# Editing a nanobody against a Delphacidae Mss4-like protein

A glutamate sits on a loop of this target, an Mss4-like protein from Delphacidae, offering a negative charge beside a stretch rich in aromatic residues. The binder is a 118-residue nanobody. Every structure and change in binding here is computed, and none is measured at the bench.

Target sequence, possibly a single domain: MEKEQTLNIDELKEENGKNKRKLVCSFCPSVILIAGDGLYTEIEFALPTMTKQKGSDEVVEDQLSRYWRVANMYDFHNVGFSNTVDRNGQKKYLTCAECDMGPIGFFDTETKLSYVALARVKHEQ

Starting nanobody: QVQLVESGGGLVQAGGSLRLSCAASGSIFIGLKMGWYRQAPGKQRDFLAVIRNHGSTRYADSVKGRFTISRDNAKNTAYLQMNSLKVEDTAVYYCAAKDMLNVDDEYWGQGTQVTVSS

Here is the predicted structure of the unmutated complex.
Amino acid sequence: MEKEQTLNIDELKEENGKNKRKLVCSFCPSVILIAGDGLYTEIEFALPTMTKQKGSDEVVEDQLSRYWRVANMYDFHNVGFSNTVDRNGQKKYLTCAECDMGPIGFFDTETKLSYVALARVKHEQ
Amino acid sequence: QVQLVESGGGLVQAGGSLRLSCAASGSIFIGLKMGWYRQAPGKQRDFLAVIRNHGSTRYADSVKGRFTISRDNAKNTAYLQMNSLKVEDTAVYYCAAKDMLNVDDEYWGQGTQVTVSS
């Protein structure tokens, strides 16, 4: 899992802001999103530290700002929406549906937009 | 609430083939990860195959090369094509689904009997 500040965003996004590379789970080979379906977005949102999501009670958060925005949640290849919500009850967490590791991002229930943290996935050709 | 209905089970001779179907309702089908399991009498339920919304698949080693999972999103249906059947494949076969919107929930069909005679 890469720290956010070590990412070279120009190598990861196209000029139009779309993800140049497919997104892959950091803990298993599962594809999260193919190239071109996410839009680079800077938004401040803290995510709980990554752990196995089933039975998780983690309360420590990582402050993150670099996300792939996904407008159509059915573009995800292997993502689940957790019943666990953020402190405010306004967001759902996203997880890898294969290995249950996460959260890898969040879903905004009001706008219906999903956001995958750059730091929580691998970017592969 | 997702509902799953299996069909296509029956009696078949060893070496034969069957295609099982699983019709899904109660949710948007593209949001479902579809799977097949089986349970022989006195044994635990075994994983066979899974197909994800965009068509990628995974198989148990015991059925790789003989069984093929597929889906038809227009018909809200998943399939299990079973070839080169063996007596050991005799079991009740279950369709399962996970809805991406509720990852903690798993839905099951009623099961369909497959009997392979020698």

Numbering runs sequentially along each chain, without an antibody scheme. The glutamate is target E98, which forms salt bridges with binder R52 and R58 in CDR2. In CDR1, I28 and I30 rest against the target's helical Y74. In CDR3, M100, L101 and V103 gather around target F81, on a strand. Each mutant is made from the parent, the best design so far, and compared with it.

## N102D

With N102D included, the binder is predicted to fall far short of the parent. In CDR3, N102 only grazes target F81 and N83, and the mutant has no reliable pose. Such light contact does not explain the loss, though the amide may help shape the loop.

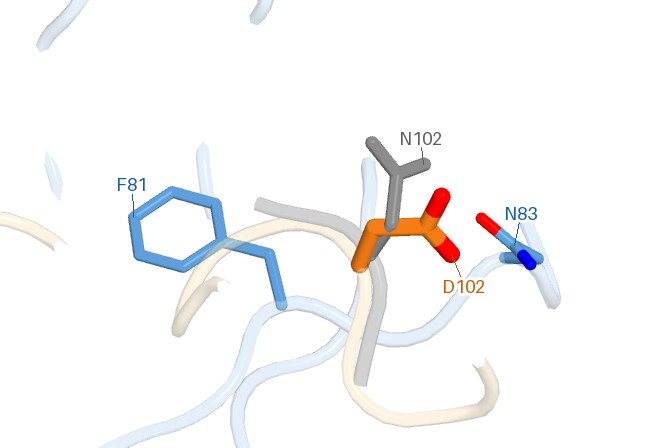
N102D laid onto the parent's pose near target F81 and N83, with the old side chain gray, the new one orange and target residues blue. Each close-up shows one of several predicted models, with close polar atoms joined by dashes; some don't hold up in repeat predictions, and the text doesn't count them.

## I30L and V103I

The I30L, V103I variant's predicted affinity probably stays level with the parent's. Binder L30 lies against target Y74 as isoleucine does. I103 keeps valine's contacts with target G80 and F81 and also reaches A97. These conservative swaps seem to offer much the same nonpolar surface, and neither is kept.

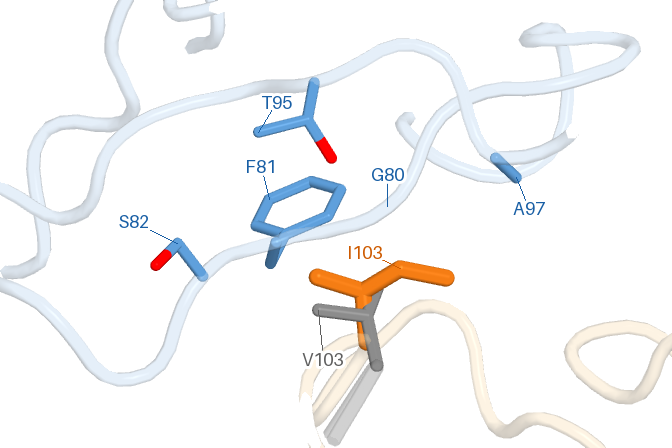
V103I with target G80, F81, S82, T95 and A97.

## I30R and L101M

It would seem that I30R with L101M leaves predicted affinity about where it was. Binder R30 still leans on target Y74, plausibly through its aliphatic stem. M101 keeps leucine's contacts with target M73 and F81 and adds a backbone hydrogen bond to K92. Elsewhere, binder K98 gains a salt bridge with target D100, while binder M100 loses touch with target F76. Gains and losses may cancel, and the parent stays.

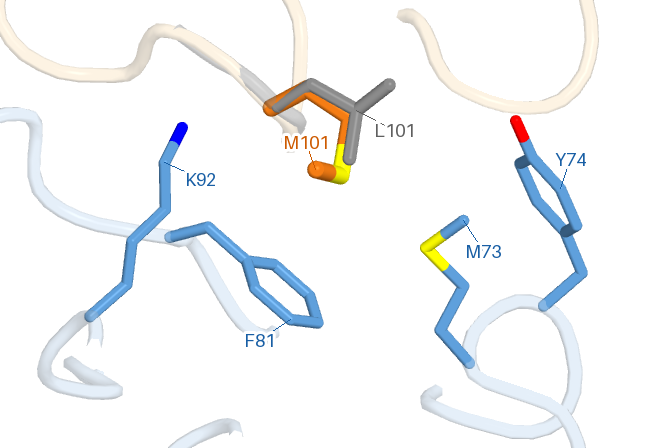
L101M with target M73, Y74, F81 and K92.

## D104N

As long as D104N is included, the binder is expected to underperform the parent. In CDR3, D104 hydrogen-bonds to target N83, while the mutant has no dependable pose. Asparagine keeps the size but drops the charge, so this loop of the target may prefer a carboxylate as its hydrogen-bond acceptor.

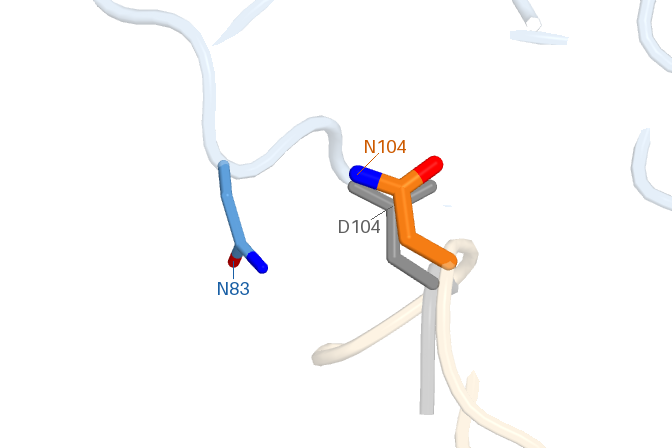
D104N with target N83.

## M100L and L101M

The M100L, L101M variant's modelled affinity probably sinks below the parent's. Binder M100 nestles among target Y74, F76 and F81 and pairs its backbone with F81, while L101 covers M73 and F81. The mutant's placement is uncertain. Since L101M is tolerated alongside I30R, suspicion falls on branched leucine fitting less well than flexible methionine at position 100, but M100L is not tested alone.

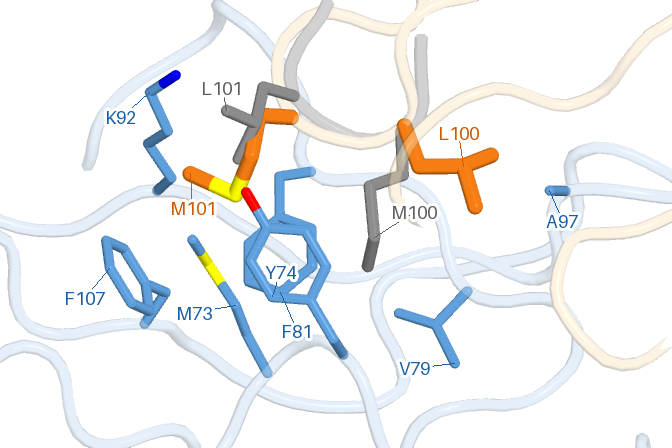
M100L and L101M with target M73, Y74, V79, F81, K92, A97 and F107.

## K98R and V103H

It would seem that K98R with V103H leaves predicted affinity higher. In CDR3, K98 has no steady partner, whereas R98 forms a salt bridge with target D100. Binder H103 trades valine's packing on target F81 for a backbone pairing with it, touches G80 and A97, and hydrogen-bonds to D100. Binder D104 now rests against target N83 and bonds to its backbone.

Both new side chains offer donors to an acidic target residue, which may explain the gain, though their shares cannot be separated. This mutant becomes the parent.

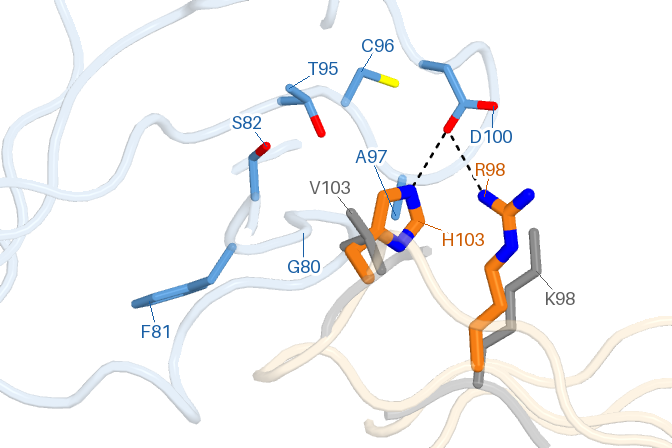
K98R and V103H with target G80, F81, S82, T95, C96, A97 and D100.

## D104G

With D104G included, the binder is expected to trail the parent by a wide margin. Glycine removes the side chain that sits against target N83 and bonds to its backbone, and no credible pose emerges. It may also loosen CDR3. Taken with D104N, this suggests that the carboxylate itself matters.

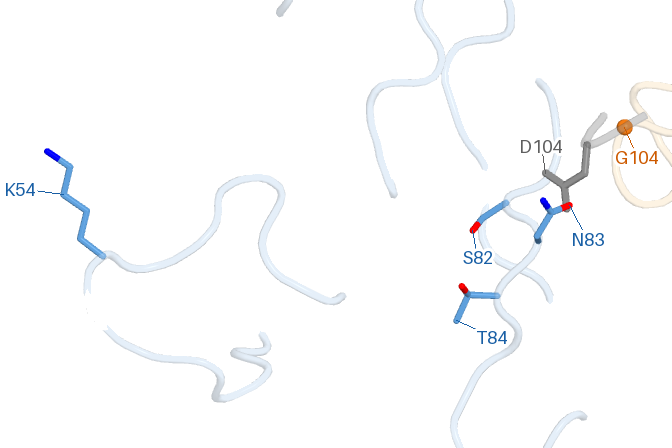
D104G with target K54, S82, N83 and T84.

## R58D

The R58D variant's predicted affinity probably drops far below the parent's. Binder R58 in CDR2 makes a salt bridge with target E98, and the mutant cannot be placed with confidence. Aspartate is shorter and reverses the charge, so it likely replaces attraction with repulsion.

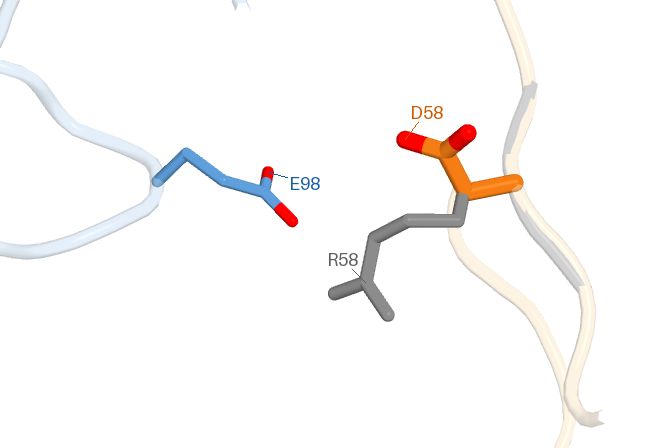
R58D laid onto the parent's pose near target E98.

## N102M

It would seem that N102M leaves computed affinity much lower. Binder N102 still just brushes target F81 and N83, and methionine gives no settled pose. Both a charged and a nonpolar replacement fare badly, which hints at a need for the small, neutral amide, although the contacts do not show why.

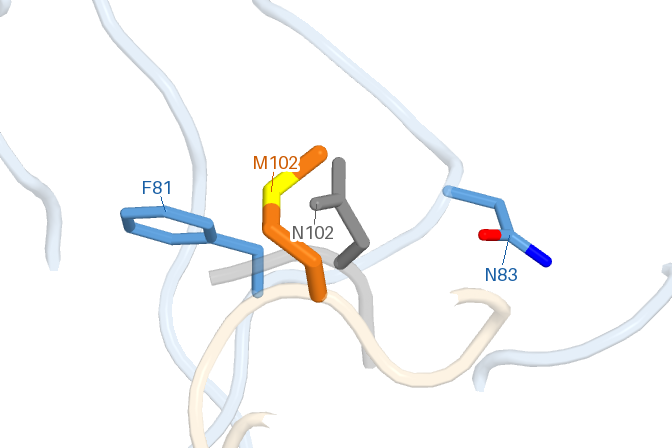
N102M with target F81 and N83.

## S56D

As long as S56D is included, the binder is predicted to do far worse than the parent. In CDR2, S56 has no lasting contact with the target, yet the mutant lacks a reliable pose. No lost contact explains this. One possibility is that extra negative charge is unwelcome on a loop that faces target E98.

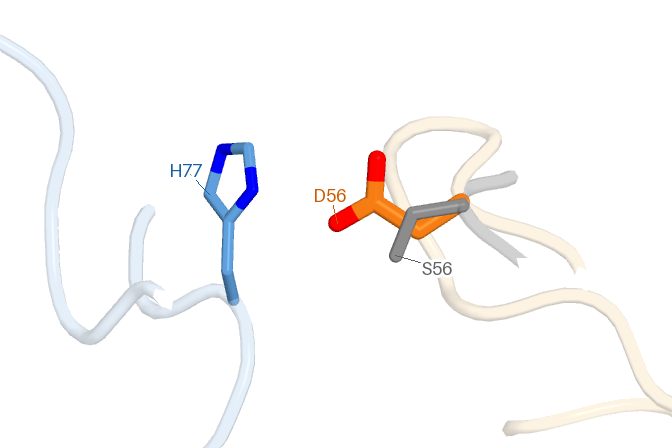
S56D with target H77.

## G31Y and K33R

The G31Y, K33R variant's predicted affinity probably rises above the parent's. In CDR1, G31 hardly reaches target Y74, while Y31 lies against both M73 and Y74. Binder K33 bonds to the backbone of target A97 and, in this parent, forms a salt bridge with E98. R33 keeps the bridge, rests on A97 and hydrogen-bonds to N78. Binder R52 also gains a bond to target N78, and binder H54 picks up packing on Y74 as binder M100 loses it.

The ring plausibly covers exposed helix surface, while arginine's broad head can serve several polar partners. Neither edit is isolated, and both pass into the new parent.

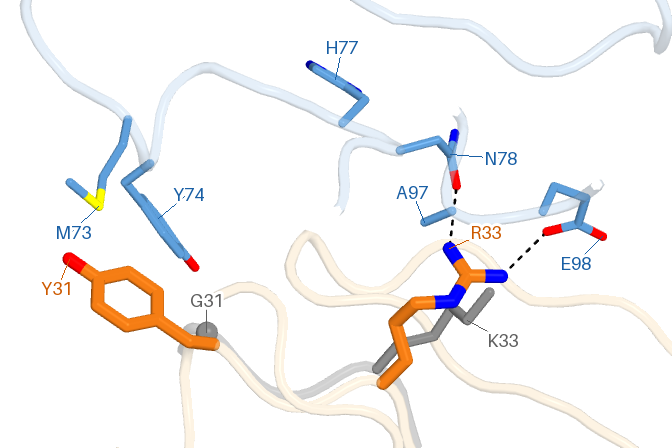
G31Y and K33R with target M73, Y74, H77, N78, A97 and E98.

## I30T and R33V

It would seem that I30T with R33V leaves predicted affinity far lower. The parent's I30 contacts target Y74, and its R33 engages N78, A97 and E98. The mutant has no trustworthy pose. Valine can supply neither a salt bridge nor a side-chain hydrogen bond, making it the likelier cause, but threonine's smaller nonpolar surface may contribute.

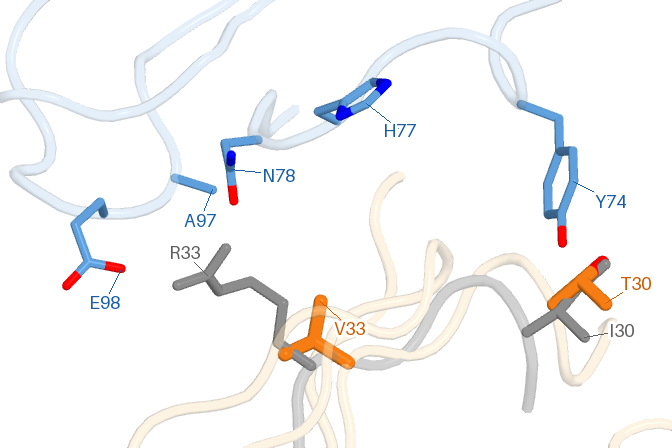
I30T and R33V with target Y74, H77, N78, A97 and E98.

## R52H and R98S

With R52H and R98S included, the binder is expected to underperform the parent. Binder H52 touches and hydrogen-bonds to target N78 and E98, but arginine's salt bridge with E98 is gone. Binder S98 has no steady contact, giving up the bridge to target D100 along with a close approach to the like-charged target K54. Binder D105 gains a bond to target N83, and R33 loses its bond to N78. The new hydrogen bonds apparently cannot make up for the lost charge pairs, though either edit could dominate.

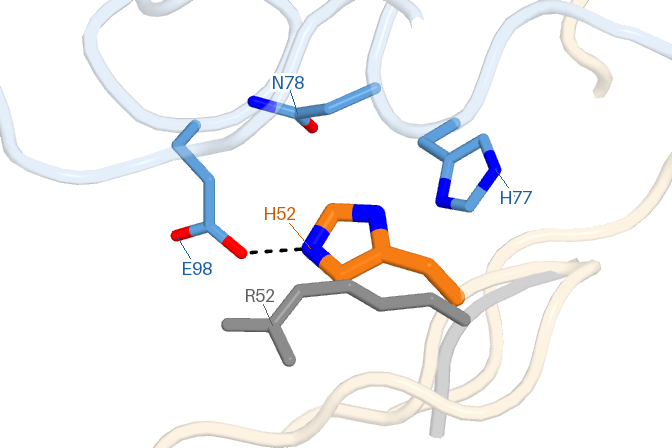
R52H with target H77, N78 and E98.

## R33K and N53Q

The R33K, N53Q variant's modelled affinity probably falls below the parent's. Binder K33 bonds only to the backbone of target A97, without arginine's links to N78 and E98. In CDR2, N53 has a backbone hydrogen bond to target Y74, whereas Q53 merely skims Y74 and H77. Binder H103 also loses its bond to target D100. This thinner polar network likely accounts for the drop, and the parent stays.

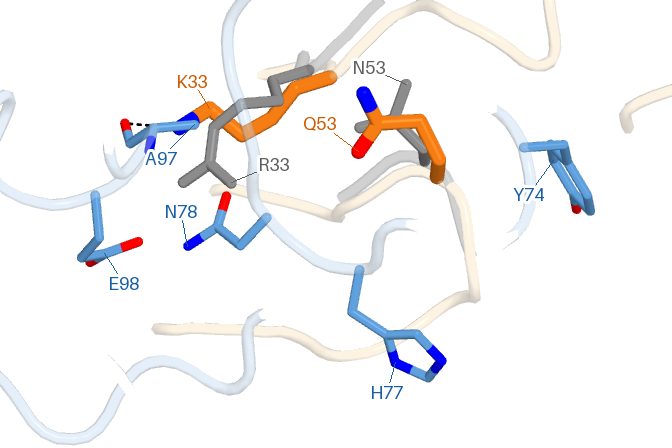
R33K and N53Q with target Y74, H77, N78, A97 and E98.

## N53I

It would seem that N53I leaves predicted affinity higher. Binder I53 keeps the backbone hydrogen bond to target Y74 and adds packing against that residue. A branched, nonpolar side chain appears to suit the tyrosine better than the amide of asparagine or glutamine. This edit acts alone and is kept.

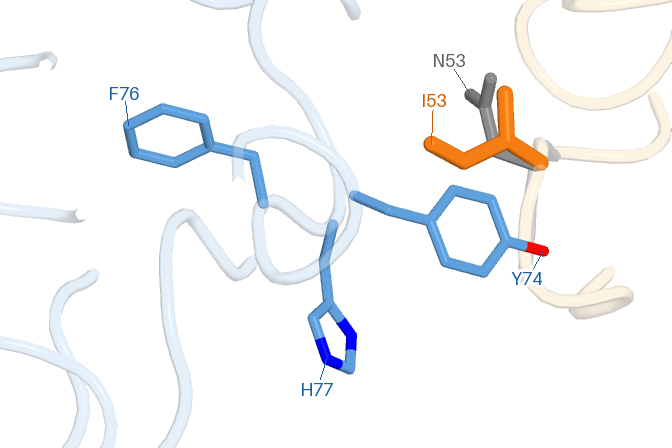
N53I with target Y74, F76 and H77.

## The resulting design

The best design overall carries G31Y, K33R, N53I, K98R and V103H. It has a confidently modelled interface and is predicted to bind far better than the starting nanobody.

Final nanobody: QVQLVESGGGLVQAGGSLRLSCAASGSIFIYLRMGWYRQAPGKQRDFLAVIRIHGSTRYADSVKGRFTISRDNAKNTAYLQMNSLKVEDTAVYYCAARDMLNHDDEYWGQGTQVTVSS

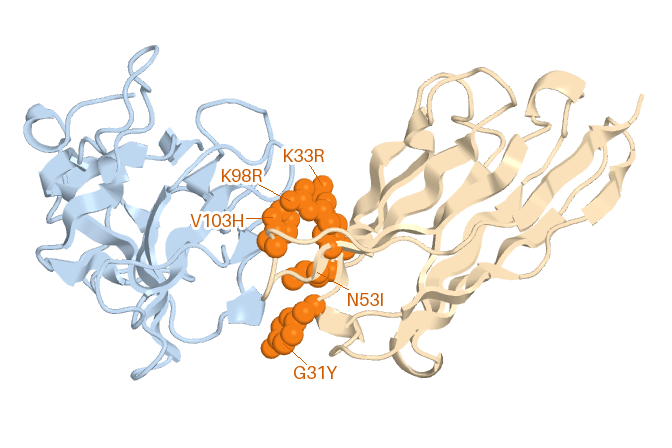
The whole final complex, with the target pale blue, the binder pale orange and side chains that differ from the start shown as orange spheres.

## What this target wants

The predictions favor positive charge facing the target's acidic loop: arginines at binder positions 33, 52 and 58 for target E98, and at binder position 98 for target D100. They also favor nonpolar and aromatic cover for target M73 and Y74, from binder I30, Y31 and I53, with H54 bonding to the nearby backbone.

Around target F81, they favor binder M100, a long nonpolar side chain at 101, and H103, with positions 100 and 103 pairing backbone to backbone with the strand. Near target N83, binder N102 and D104 are preferred over every replacement tried. Positions 30 and 101 appear to allow some variation, and support for Y31, R33, R52, R98, M100 and H103 comes from paired edits.

The changes to avoid, by these predictions, are aspartate at binder positions 56, 58 or 102, methionine at 102, loss of the carboxylate at 104, and replacement of the arginines that face the acidic loop.